A helical phenylalanine, set among acidic residues, marks this site on a bacterial transcriptional regulator of the Cro/CI family. The binder is an antibody Fv. All structures here are predicted, and every outcome comes from comparing modelled interfaces, with nothing measured.

Target: MPIAVKLGVMMAERNVKSKDLAAYIGITEANLSLLKQGKVKGVRFETLEKICEFLDCEPGDILRIDRRGSSEQTD

Starting Fv: VH: EVQLVESGGGLVKPGGSLKLSCAASGFTFIYAKLSWVRQTPEKRLEWVATIHLISGRTYYPDSVKGRFTISRDNAKNSLYLQMSSLRSEDTAMYYCAREDFDPEKKRNMSYWGQGTSVTVSS VL: EIVLTQSPALMAASPGEKVTITCSVSLSVSSNLFFWYQQKSETSPKPWIYGASILASGVPVRFSGSGSGTSYSLTISSMEAEDAATYYCQQAYFHPWTFGGGTKLEIK

Co-folded model of the target and the binder:
Amino acid sequence: MPIAVKLGVMMAERNVKSKDLAAYIGITEANLSLLKQGKVKGVRFETLEKICEFLDCEPGDILRIDRRGSSEQTD
Amino acid sequence: EVQLVESGGGLVKPGGSLKLSCAASGFTFIYAKLSWVRQTPEKRLEWVATIHLISGRTYYPDSVKGRFTISRDNAKNSLYLQMSSLRSEDTAMYYCAREDFDPEKKRNMSYWGQGTSVTVSS
Amino acid sequence: EIVLTQSPALMAASPGEKVTITCSVSLSVSSNLFFWYQQKSETSPKPWIYGASILASGVPVRFSGSGSGTSYSLTISSMEAEDAATYYCQQAYFHPWTFGGGTKLEIK
Repeated sequence: MPIAVKLGVMMAERNVKSKDLAAYIGITEANLSLLKQGKVKGVRFETLEKICEFLDCEPGDILRIDRRGSSEQTD
Repeated sequence: EVQLVESGGGLVKPGGSLKLSCAASGFTFIYAKLSWVRQTPEKRLEWVATIHLISGRTYYPDSVKGRFTISRDNAKNSLYLQMSSLRSEDTAMYYCAREDFDPEKKRNMSYWGQGTSVTVSS
Repeated sequence: EIVLTQSPALMAASPGEKVTITCSVSLSVSSNLFFWYQQKSETSPKPWIYGASILASGVPVRFSGSGSGTSYSLTISSMEAEDAATYYCQQAYFHPWTFGGGTKLEIK
């Protein structure tokens, strides 16, 4: 069950620019882009706290279990 | 320079209503929290309401929830507090406050106005 | 609700004395969202220390702040008459945001 990173969706919903969020959490825009794409192996709790404070959301709004790819079918 | 100027305070009877205003200048509203904080006659500071500018969500302590409504008008750079069902314990100096992120200092910074007085008395 | 307990509630200091005011927090909070305010008679509270340790603009260097988690302090290295005021701590990490009860500092 892979983790799906929904940070880009949340930023779009809140109309938040990458420059502003990257400055707030203290990372580069390039590193924020990797996080948005899910091309990271982890994220510090401190970073999650800052993201959620800026966006006014919960960690579960950013990180979800990706339940797609399950072959649950009814004929 | 950040400036916050409150207005609309006054004397009101219990059960009455009052609307406070806060004019803001010298900063952007884009990613800040705007709040009302009050100081009672006993000099206790109490948080009253917050609006998160990114989400638009509002937050209140139980003591005022359902009676007070915080709102904003971004076009006018203004913050409001609509107070209803006022009680004697709502008597206080009401301050408008802003929390903003300073990217140079890498810290959240707090700015306060001069306050407007509300007295709830028969 | 997170309770901030300031100690002492009232103190006096002579010019030149070192002053330490403490703020104990009932649950660990981020120092990044911990603040100190100075309030003099008949004026609004003024931001004094941000992020537990960063002095606000215009605050004399004799002031310092420190702490993390549940324990924070404000220190004046050498008391001056103009430092007589009431000092409040605040946490803005958990809702509801809460303030300490204040420490009234007087000059002897």

Numbering is sequential along each chain. Binder residues are marked HC (heavy chain) or LC (light chain), and unmarked residues are the target's. At the outset, HC Y31 and HC I54 rest against F54, HC K33 forms a salt bridge with E53, and the CDR-H2 loop gathers around D56. Each round is compared with the reference, the best design so far.

Under LC L33Y, predicted affinity holds steady. The tyrosine keeps the CDR-L1 leucine's contact with E53 and adds a hydrogen bond, while LC Y93 settles against E49. These additions bring no clear benefit, so the start remains the reference.

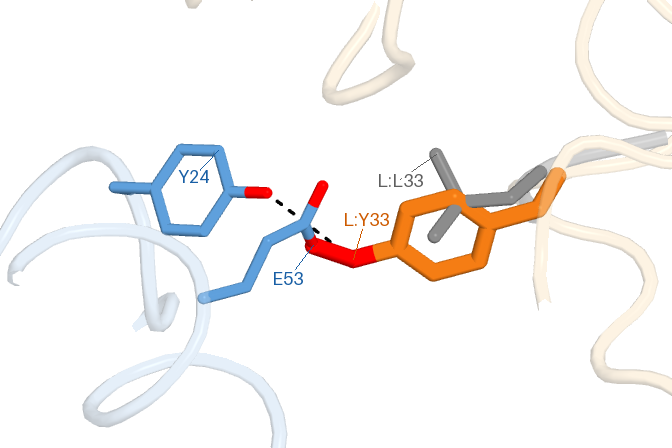
LC L33Y near Y24 and E53, with the old side chain gray, the new one orange and target residues blue. Only one of the repeated predictions is pictured each time, with dashes for its possible hydrogen bonds; only those that persist from model to model count as bonds in the text.

Binding-wise, the HC S55I variant is predicted to be severely impaired. The CDR-H2 serine touches R14 and hydrogen-bonds to D56, whereas the variant cannot be placed reliably on the target. Isoleucine lacks the hydroxyl and is probably too bulky for this polar spot.

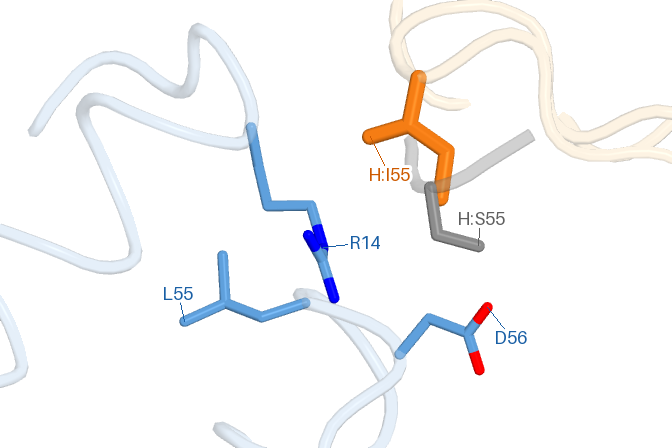
HC S55I with target R14, L55 and D56.

Expected effect on affinity, HC K33E/R57T: strongly detrimental. The model finds no dependable binding mode. Glutamate in CDR-H1 would turn the salt bridge with E53 into repulsion, and threonine removes an arginine that sits near the like-charged R14 but hydrogen-bonds to the D56 backbone. Either change could be responsible.

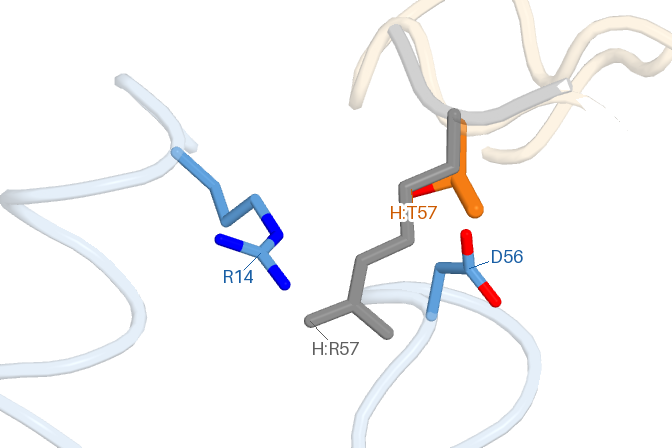
HC R57T, overlaid on the reference pose, with target R14 and D56.

Under HC N108P, modelled affinity goes down. The CDR-H3 asparagine hydrogen-bonds to Y24 and E53, and the variant's placement is uncertain. Proline cannot donate hydrogen bonds and may also distort the loop.

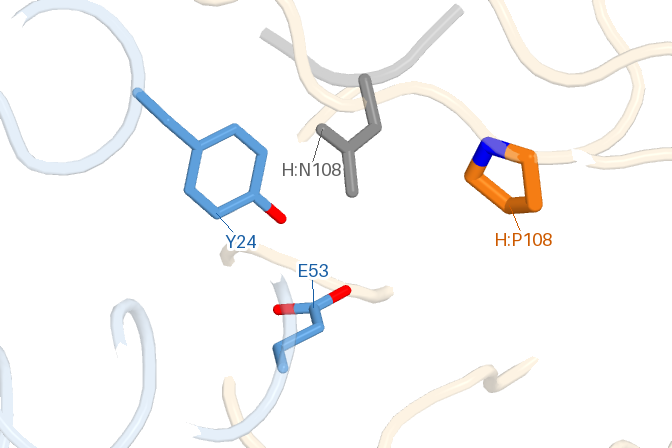
HC N108P, overlaid on the reference pose, with target Y24 and E53.

In predicted binding, the HC Y31H/R57E variant is impaired. It has no trustworthy pose. Histidine offers F54 a smaller, more polar ring, and glutamate brings negative charge toward D56, but the two effects cannot be separated.

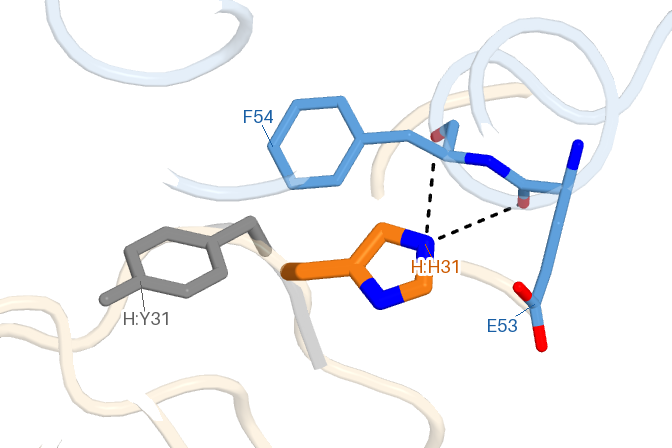
HC Y31H with target E53 and F54.

Computed effect on affinity, HC F101E: detrimental. The CDR-H3 phenylalanine lies against A23 and Y24, and with glutamate the docking becomes unreliable. A charged group is probably a poor substitute for a ring on this largely nonpolar patch.

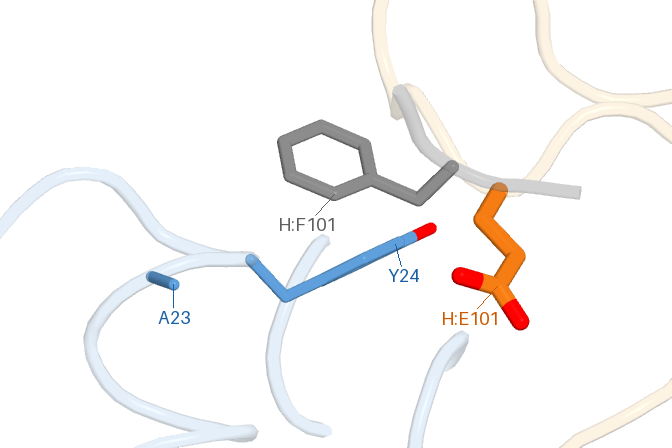
HC F101E with target A23 and Y24.

Under HC Y59R, predicted affinity goes up. The CDR-H2 tyrosine touches D56 and hydrogen-bonds to it. Arginine makes a salt bridge instead, and nearby HC R57 now forms one with D56 too. Charge pairing seems to suit this aspartate better than a neutral hydroxyl does, and the variant becomes the reference.

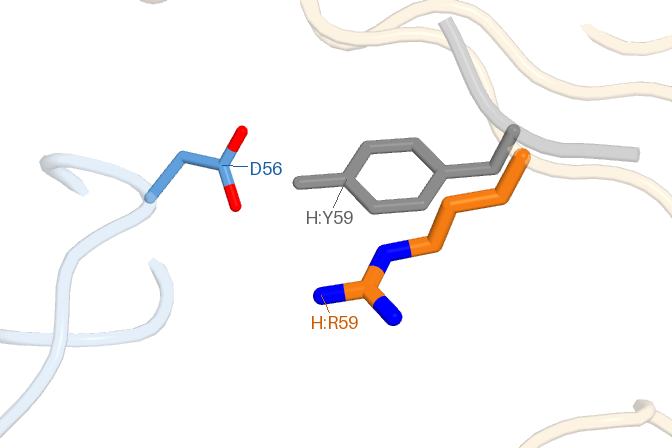
HC Y59R with target D56.

For binding, the HC I54L variant is modelled as badly impaired. The CDR-H2 isoleucine nestles against R14 and F54, while the leucine version has no convincing placement. The two residues are isomers, so the difference may lie in how their branching fits this pose.

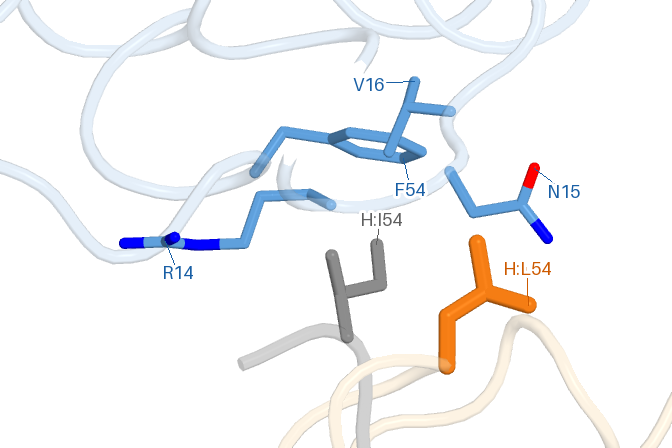
HC I54L with target R14, N15, V16 and F54.

Predicted effect on affinity, HC I54L/LC A92L: strongly detrimental. The complex is again poorly defined. The CDR-L3 alanine has no lasting contact with the target, and enlarging it does not make up for the heavy-chain change.

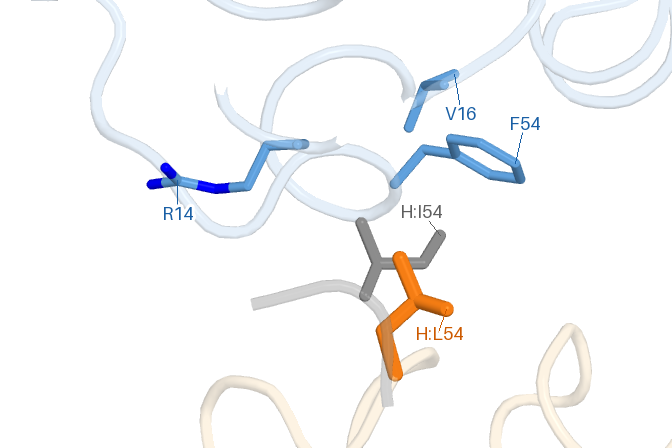
HC I54L with target R14, V16 and F54.

Under HC I54M/R59Y, expected affinity falls sharply. No binding mode is well supported. Flexible methionine replaces the isoleucine against R14 and F54, while the return to tyrosine gives up that position's salt bridge with D56. Both may contribute.

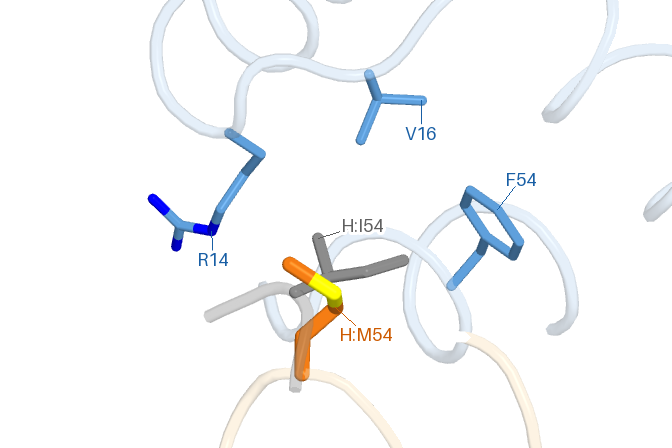
HC I54M with target R14, V16 and F54.

Binding-wise, the HC F29N/I54L variant is predicted to be greatly improved. The pose shifts, and the leucine reaches V16 as well as R14 and F54. HC Y31 leaves Y24 and E53, meets V16, and hydrogen-bonds to D20 and the K17 backbone. HC I30 loses its contact with D20.

Neither residue at HC 29 makes steady contact with the target, yet HC I54L without HC F29N fares very poorly on the same reference. Phenylalanine at this position usually anchors CDR-H1 in the antibody core, so replacing it may let the loop reseat in a way that suits leucine. HC F29N is not tested alone, and both changes pass into the new reference.

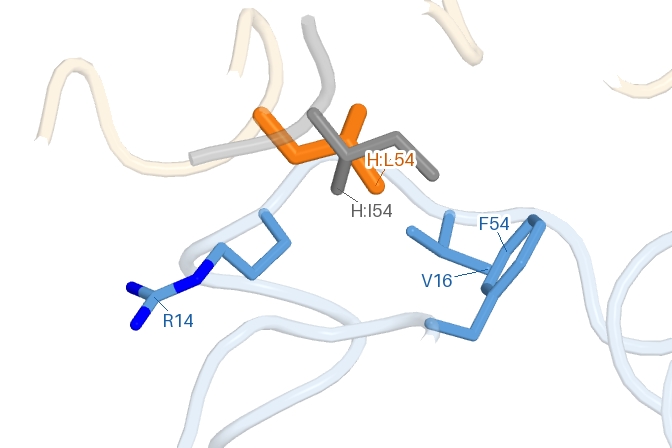
HC I54L beside target R14, V16 and F54.

Effect on affinity, LC A92L: none expected. Leucine only grazes E53, which alanine does not steadily reach, and LC N32 picks up a hydrogen bond to Y24. These contacts appear too marginal to matter, and the reference stands.

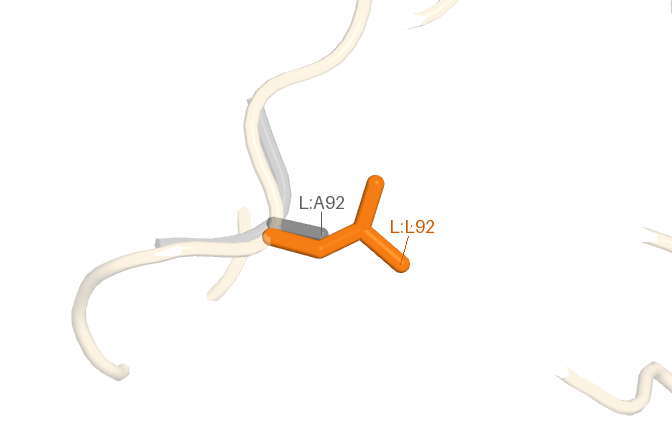
LC A92L, with no target residue close enough to draw.

Under HC Y31V, computed affinity drops steeply. Valine still touches F54 but loses the tyrosine's contact with V16 and its hydrogen bonds to D20 and the K17 backbone. HC S55 also parts from R14, HC F101 from F54, and HC K106 from A23. The tyrosine's reach and hydroxyl seem to help seat the surrounding loops.

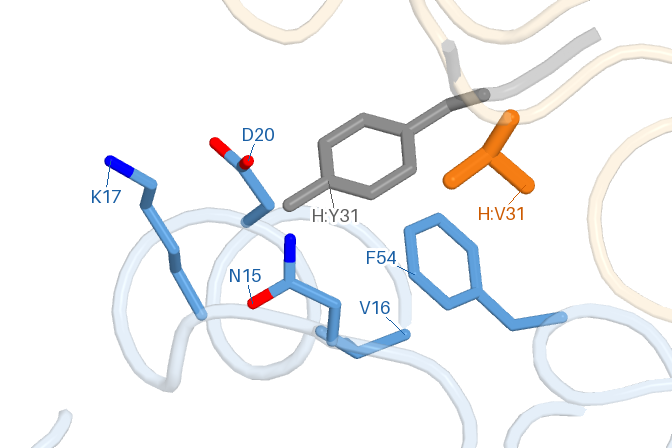
HC Y31V with target N15, V16, K17, D20 and F54.

In modelled binding, the HC M109E variant is essentially unchanged. Neither side chain at this CDR-H3 position engages the target consistently, which probably explains why the new charge is tolerated. The change is not kept.

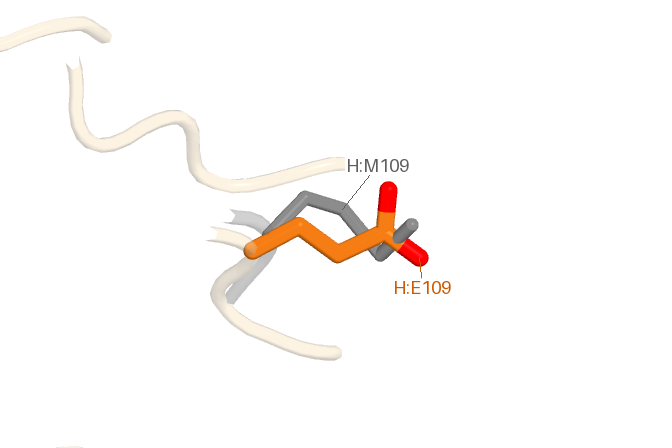
HC M109E, with no target residue near enough to show.

Effect on affinity, HC M109E/LC A92L: little or none expected. The glutamate stays clear of the interface, the leucine again brushes E53, and the hydrogen bond from LC N32 to Y24 returns. Together they do no more than apart, and the reference is retained.

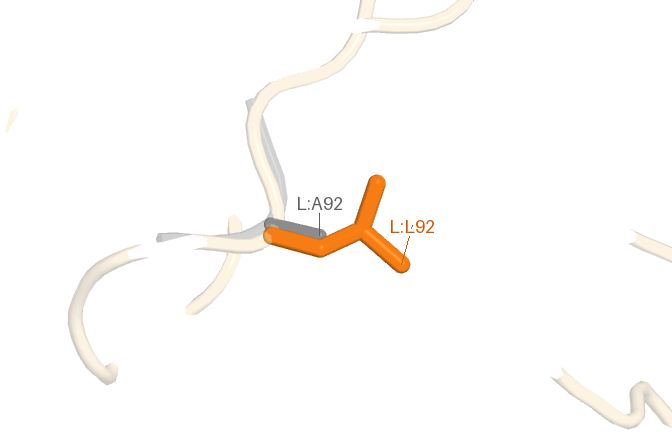
LC A92L, with no target residue in drawing range.

Under HC Y31R/P103N, predicted affinity goes far down. The variant cannot be docked with confidence. Arginine could in principle pair with D20, but it lacks the ring that lies against V16 and F54. Asparagine replaces a proline that touches D20 and may stiffen CDR-H3. The loss cannot be assigned to either change alone.

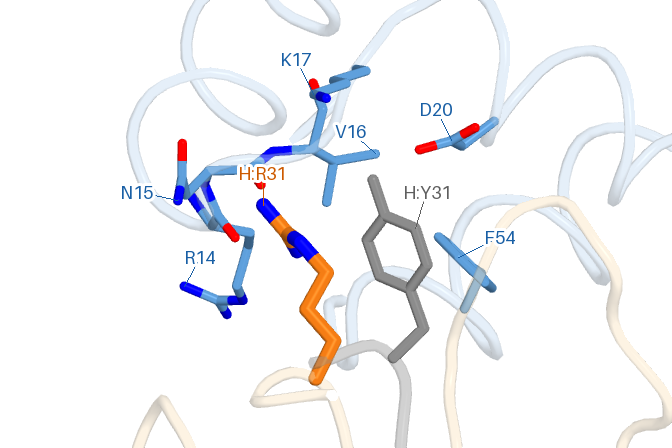
HC Y31R, overlaid on the reference pose, with target R14, N15, V16, K17, D20 and F54.

The best design overall carries HC F29N/I54L/Y59R. It is predicted to bind far better than the start, though the model is only moderately confident of its interface.

Final Fv: VH: EVQLVESGGGLVKPGGSLKLSCAASGFTNIYAKLSWVRQTPEKRLEWVATIHLLSGRTRYPDSVKGRFTISRDNAKNSLYLQMSSLRSEDTAMYYCAREDFDPEKKRNMSYWGQGTSVTVSS VL: EIVLTQSPALMAASPGEKVTITCSVSLSVSSNLFFWYQQKSETSPKPWIYGASILASGVPVRFSGSGSGTSYSLTISSMEAEDAATYYCQQAYFHPWTFGGGTKLEIK

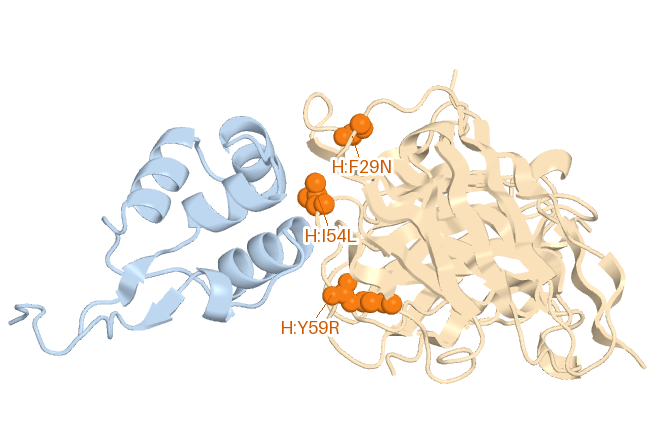
The final complex, with the target pale blue, the binder pale orange and side chains that differ from the start as orange spheres.

The predictions favor a binder that covers F54 and its neighbors with ring and aliphatic side chains. Tyrosine at HC 31 spans V16 and F54 while hydrogen-bonding to D20 and the K17 backbone, and phenylalanine at HC 101 covers A23, Y24 and F54. Leucine at HC 54 is favored only in the company of asparagine at HC 29.

Around this center, the models favor complementary charges and polar groups. D56 takes arginines at HC 57 and HC 59, along with a small hydroxyl side chain at HC 55. HC K33 pairs with E53, HC E104 pairs with K19, and LC Y93 hydrogen-bonds to E49, although none of these last three is tested alone.

The predictions argue against a bulky hydrophobe at HC 55, a short side chain at HC 31, glutamate at HC 101 and, in the starting pose, proline at HC 108. Acids facing E53 or D56 also look unfavorable, though that evidence comes only from paired changes. The larger side chains tried at LC 33 and LC 92, and glutamate at HC 109, offer no predicted gain.